# Tuning a nanobody against a Desulfonauticus DUF503 protein

The target is a DUF503 domain-containing protein from Desulfonauticus.

Target sequence: MLIGVLKIKFKLHAVFSLKEKRKIAQSLKQKIKNKYNIAIAEVNHQDSLDFLEFGIVTISNKMNQIESILKKVQNYIEAMSSEEIIEIHTDFFGY

Starting nanobody, numbered sequentially along its chain: QVQLVESGGGLVQAGGTLKLSCAASGSISSAKVLAWYRQAPGKQRELVASIYDDGDTDYADSVKGRFTISKDNAENTLYLRMNSLKPEDTAVYYCKASFRRGTRSESYWGQGTQVTVSS

Folding the sequences together gives this model.
């Protein structure tokens, strides 16, 4: 079993409450989940008004499928997000 | 730094065709993603179409089969061909270019061009 991970960190420039941040985070998560078969969660900076960080995972028995899905998800996020992306990391491992 | 300028908007009757252009001041061949957005009065800006560095494209459901995104790297220009236009397509259309710089992404936006579709 192969696991693919995509971590994305955003810099938030005009967010003045955690309620406002949660709306942004929930909107982004819902759009990604609706388009791709992946698991997504906010994985860091929960109390920050300056940063938002998602972890995204997918599972397959084929490395090519994991690479394809994560590339498409990253491309979609880069196209549809109006928030600044400051870190993108991918990793793959066997389980 | 990249400057983006949209053109080709205007007034058109329903069922008509327009072709939008987005001229870049620098090379777009290295852009991670090029995209068109639109914003109708009183509505949020929405993603319309995108084209990626690997040639893949993506479209909003409301425009699939009617709109086509394309680019010309030699002319540093992004295009949106809009067929079978509807009054609901009335909006200011913006282009966006995003570039990968290390682990971060830099995005640039145009000023927009108005598209008005009359019945």

All structures here are computed, and every effect on binding is predicted from them rather than measured.

## 1. K to M at position 32

The binder's K32, in CDR1, only grazes target Q74, N75 and E78. What is the verdict on methionine here?

Favorable: predicted binding is stronger, so this mutant becomes the template, the best design so far and the base for further mutations. M32 rests against target E78, and binder D53 gains a salt bridge to target K71. Methionine's flexible chain may help seat the loops against this helix.

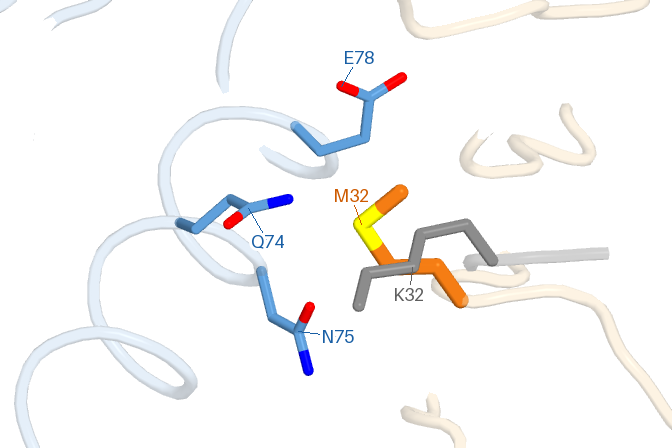
K to M at position 32, with the old side chain gray, the new one orange, and target Q74, N75 and E78 blue. In every panel, a dashed line is a polar contact in that particular model; the text follows the consensus of the predictions, so the two can differ.

## 2. V to F at position 33, Y to L at 52, D to R at 58

Binder V33 and Y52 together cover target N75, Y76, E78 and A79, while binder D58 pairs with target K35. Would these three mutations mature affinity?

No, predicted affinity erodes badly, and the template stays. No reliable pose emerges. Crowding, lost aromatic packing and charge repulsion are all plausible, but none can be singled out.

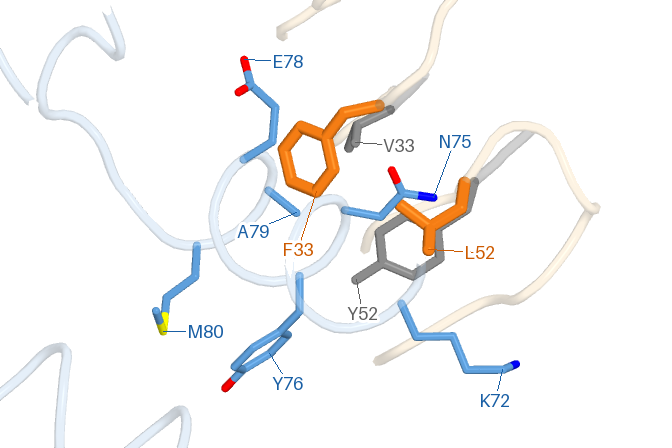
V to F at position 33 and Y to L at 52, overlaid on the template's pose near target N75, Y76, E78 and A79.

## 3. K to R at position 96

In CDR3, K96 hydrogen-bonds to the backbone of target E78 and S81. Is arginine likely to be harmful?

No, it is predicted to help, and it joins the template. R96 keeps the backbone bond to E78, loses the one to S81 and adds a salt bridge with E78. Its broad charged tip probably suits engaging backbone and side chain together.

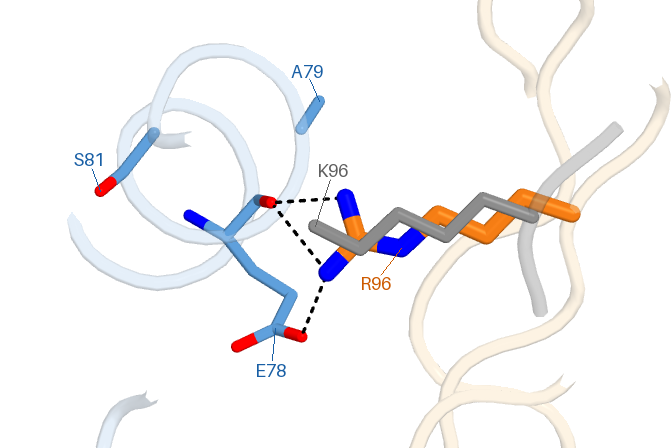
K to R at position 96, with target E78, A79 and S81.

## 4. M to R at position 32

Binder M32 lies against target E78. Does arginine compromise binding?

No, predicted binding is about the same, and the template keeps methionine. R32 hydrogen-bonds to target N75 and pairs with E78, but its closeness to the target's positive K71 may cancel those gains.

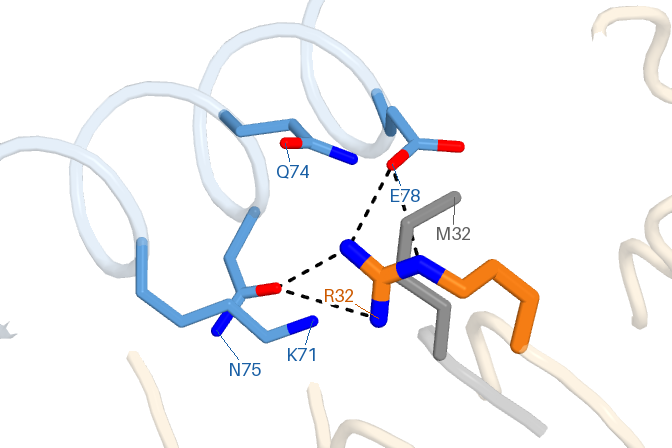
M to R at position 32, with target K71, Q74, N75 and E78.

## 5. R to Q at position 100

R100, in CDR3, leans on target I88. Is binding up, down or flat with glutamine?

Up, by prediction, and the mutation is kept. Q100 still touches I88 and adds a hydrogen bond to target Q74, suggesting that the shorter, neutral amide is better placed.

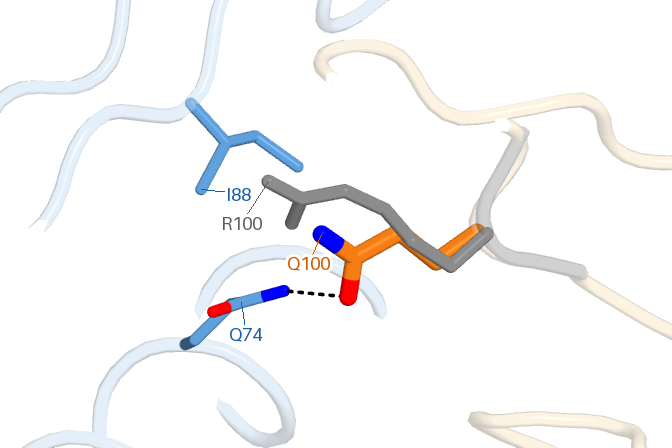
R to Q at position 100, with target Q74 and I88.

## 6. F to Y at position 99

Binder F99 has no lasting contact with the target. Can a tyrosine mutant out-bind the template?

No, the prediction is a tie, and F99 stays. Y99 finds no steady partner either, which probably explains why its hydroxyl adds nothing.

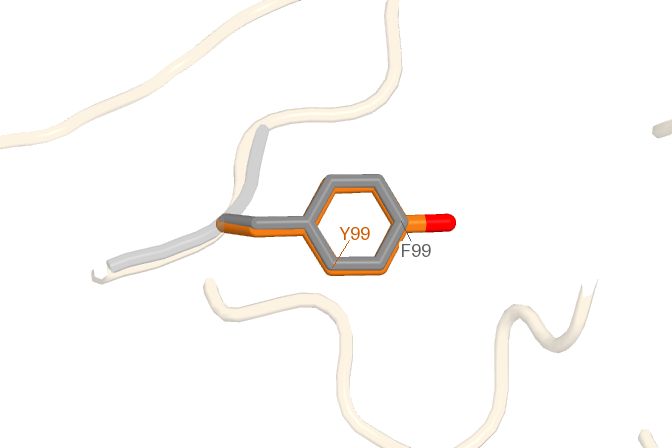
F to Y at position 99, with no target residue near enough to draw.

## 7. V to A at position 33

V33, in CDR1, sits against target N75, E78 and A79. What is the verdict on trimming it to alanine?

Unfavorable: predicted binding is far weaker, so the template keeps valine. A33 reaches E78 and A79 but no longer N75. In this template the smaller side chain may leave a gap, although binder M32 now touches N75.

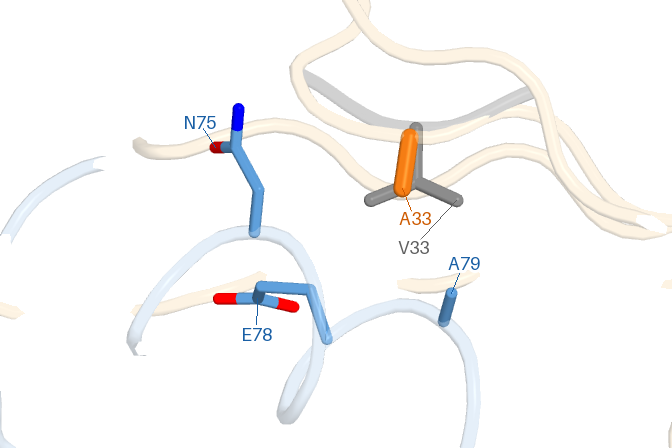
V to A at position 33, with target N75, E78 and A79.

## 8. T to I at position 103

T103, in CDR3, bonds backbone to backbone with I88 in a target strand and touches target H89. Would isoleucine count as an affinity-maturing mutation?

No, computed affinity falls steeply, and the mutant is dropped. The nanobody docks differently, with I103 against target F10, L12, I24, L52, S81 and E84. The greasier side chain may favor this largely hydrophobic patch at the cost of the strand pairing.

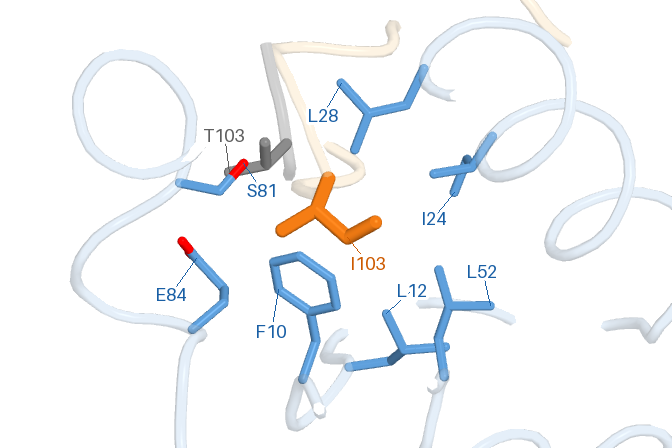
T to I at position 103, with the template overlaid on the mutant's pose near target F10, L12, I24, L52, S81 and E84.

## 9. S to N at position 98

S98, in CDR3, nestles against target E78 and hydrogen-bonds to it. Is asparagine likely to hurt?

Yes, the predicted harm is large, and serine stays. The mutant cannot be placed with confidence, so contacts offer no explanation. Perhaps the space beside E78 fits a hydroxyl but not an amide.

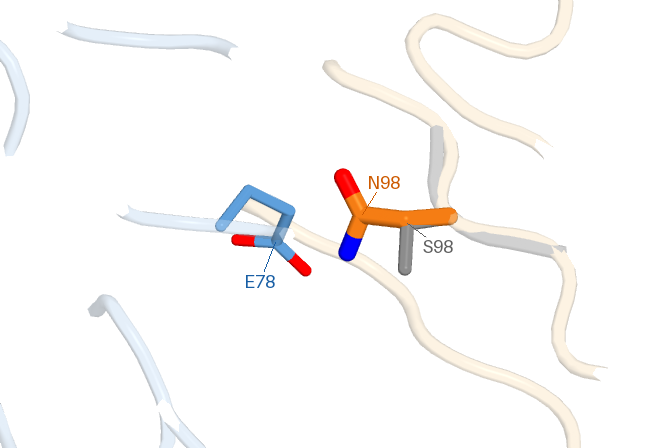
S to N at position 98, overlaid on the template's pose beside target E78.

## 10. T to E at position 103

Binder T103 still pairs with the backbone of target I88 and touches H89. Does glutamate compromise binding?

No, modelled binding is intact but no better, so the template is unchanged. E103 keeps both contacts. Because the hydrogen bond uses the backbone, another polar side chain can apparently serve.

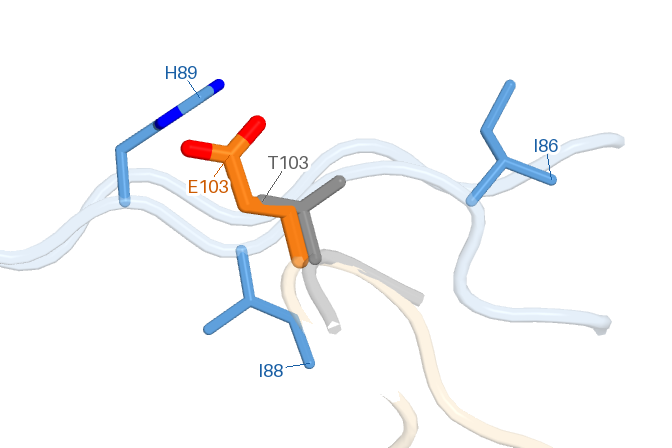
T to E at position 103, with target I86, I88 and H89.

## 11. Y to D at position 52

Y52, in CDR2, lies over target N75 and A79. Does aspartate send binding up or down, or leave it flat?

Far down, in the prediction, and tyrosine stays. There is no dependable pose. A short, charged group probably cannot replace a broad ring against the helix.

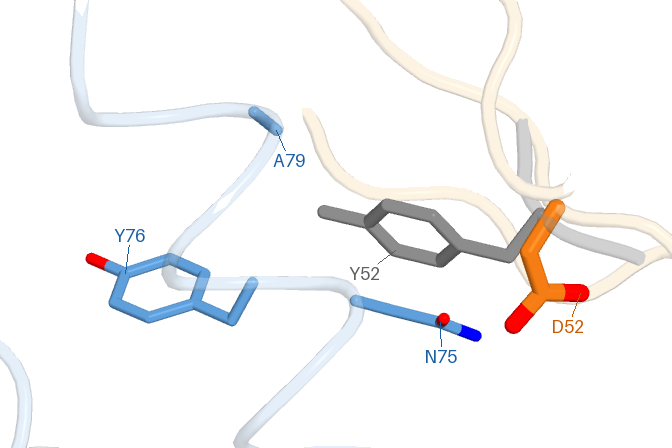
Y to D at position 52, overlaid on the template's pose with target N75, Y76 and A79.

## 12. D to K at position 58

D58, in CDR2, forms a salt bridge with target K35. Can the lysine mutant out-bind the template?

No, it is predicted to fall far short and is discarded. Its pose is uncertain, but reversing the charge likely turns attraction to K35 into repulsion, as arginine may have done in mutant 2.

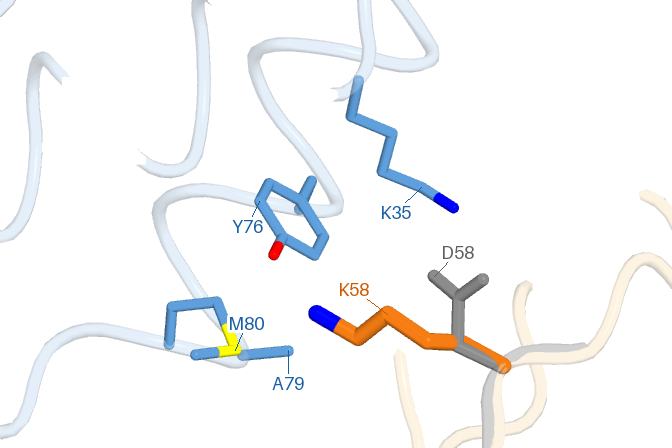
D to K at position 58, overlaid on the template's pose with target K35, Y76, A79 and M80.

## 13. D to G at position 56

D56, also in CDR2, pairs with target K72. What is the verdict on glycine?

Indifferent: predicted binding hardly changes, and D56 stays. G56 makes no steady contact. The lost salt bridge may be dispensable because binder D54 also pairs with K72.

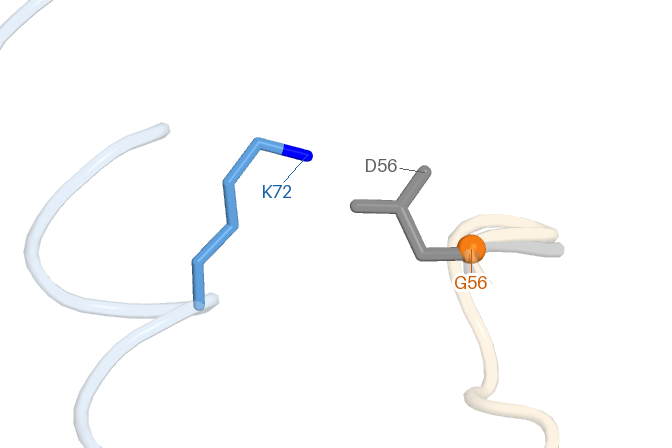
D to G at position 56, with target K72.

## 14. M to R at position 32, V to A at 33, F to Y at 99

Binder M32 touches target Q74 and E78, binder V33 covers target N75, E78 and A79, and binder F99 has no steady partner. Would the three mutations together mature affinity?

Yes, predicted affinity improves, and this mutant becomes the template. R32 keeps methionine's packing and hydrogen-bonds to Q74 and N75, A33 touches E78 and A79, and Y99 remains unengaged. Binder R96 trades its bonds with E78 for one to the backbone of A79.

Singly, two of these mutations are neutral and one is very damaging in the predictions, so their effects do not simply add. Alanine may make room for arginine, which in turn takes over the contact with N75, but no single mutation can be credited.

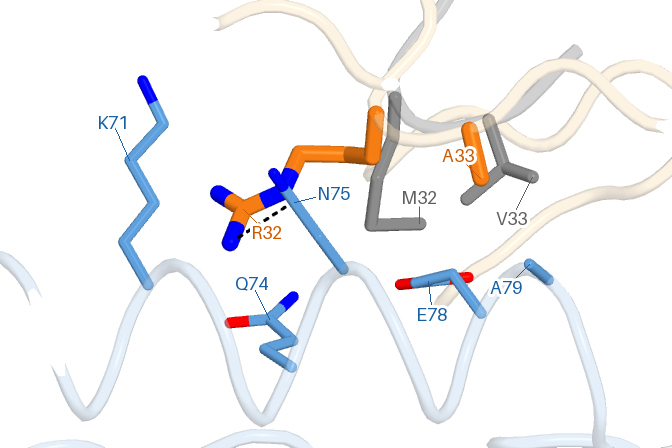
M to R at position 32 and V to A at 33, with target K71, Q74, N75, E78 and A79.

## 15. R to N at position 32

Binder R32 now bonds to target Q74 and N75 and lies along Q74 and E78. Is asparagine likely to be harmful?

Yes, predicted binding weakens, and arginine stays. N32 retains only the packing against E78, probably being too short to make those hydrogen bonds.

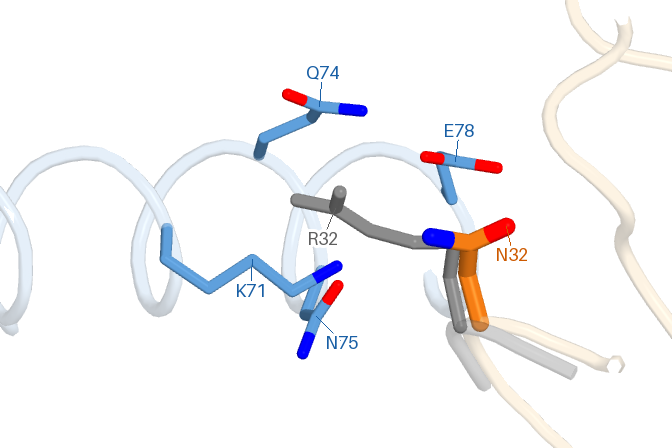
R to N at position 32, with target K71, Q74, N75 and E78.

## 16. D to M at position 58, R to F at 104, S to G at 105

Binder D58 pairs with target K35. In CDR3, R104 pairs with target E84 and touches I86, while S105 bonds to target E78 and the backbone of I85. Does replacing all three compromise binding?

Yes, severely by prediction, and the template stands. No trustworthy pose results. Removing two salt bridges and loosening the paired strand could each contribute, but their shares cannot be separated.

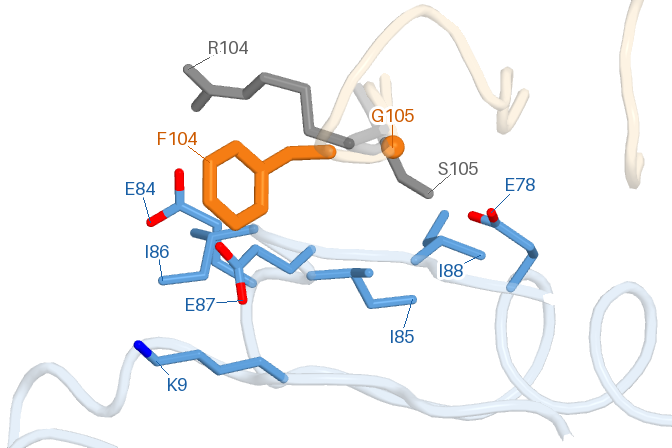
R to F at position 104 and S to G at 105, overlaid on the template's pose near target E78, E84, I85 and I86.

## 17. D to F at position 53

D53, in CDR2, forms a salt bridge with target K71 and a hydrogen bond with N75. Is binding up, down or flat with phenylalanine?

Sharply down, as modelled, so aspartate stays. F53 merely rests against K71, and binder D54 and D56 lose their bridges to target K72, with D54 switching to K71. The bulky ring seems to upset the loop's network of charge pairs.

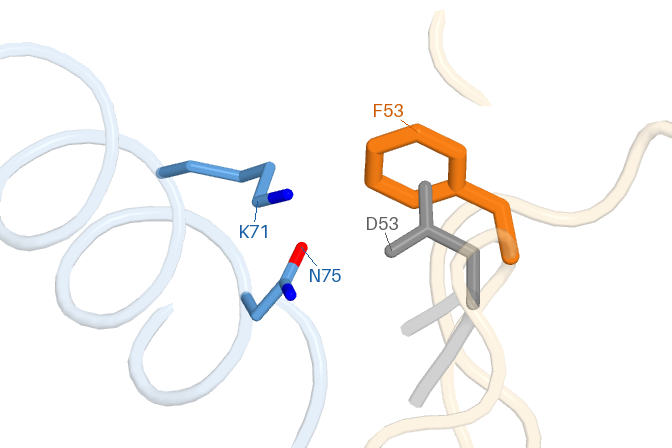
D to F at position 53, with target K71 and N75.

## What this target wants from a binder

The best design is mutant 14, with a confidently modelled interface and far better predicted binding than the start. It carries K to R at position 32, V to A at 33, K to R at 96, F to Y at 99 and R to Q at 100.

Final sequence: QVQLVESGGGLVQAGGTLKLSCAASGSISSARALAWYRQAPGKQRELVASIYDDGDTDYADSVKGRFTISKDNAENTLYLRMNSLKPEDTAVYYCRASYQRGTRSESYWGQGTQVTVSS

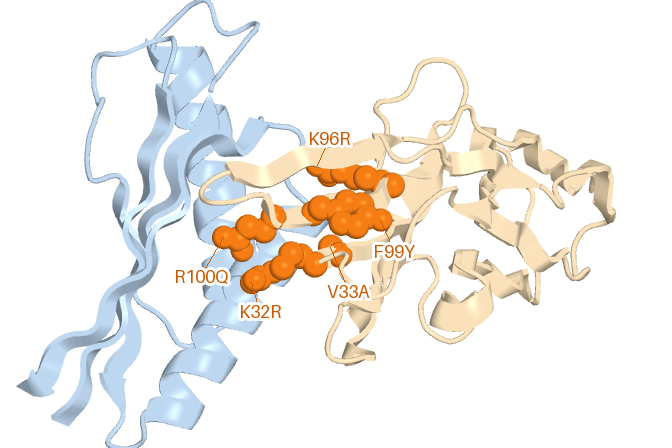
The final complex, with the target pale blue, the binder pale orange and the side chains that differ from the start as orange spheres.

Along the target helix from K71 to M80, the predictions favor close packing combined with hydrogen bonds. On the binder, that means an aromatic ring at 52, arginine at 96, a small hydroxyl at 98 and glutamine at 100. They also favor a long arginine at 32 beside alanine at 33, a pairing seen only together with Y99.

Facing the target's lysines, they favor an acidic CDR2, especially D53 for K71 and D58 for K35, while binder D56 matters less. Along the target strand, they favor keeping the backbone pairing of binder positions 103 and 105, with a polar side chain at 103. Binder R104 and S105 look useful, though neither is tested alone.

The predictions disfavor a positive charge at binder position 58, isoleucine at 103, phenylalanine at 53, aspartate at 52, asparagine at 32 or 98, and shrinking position 33 on its own.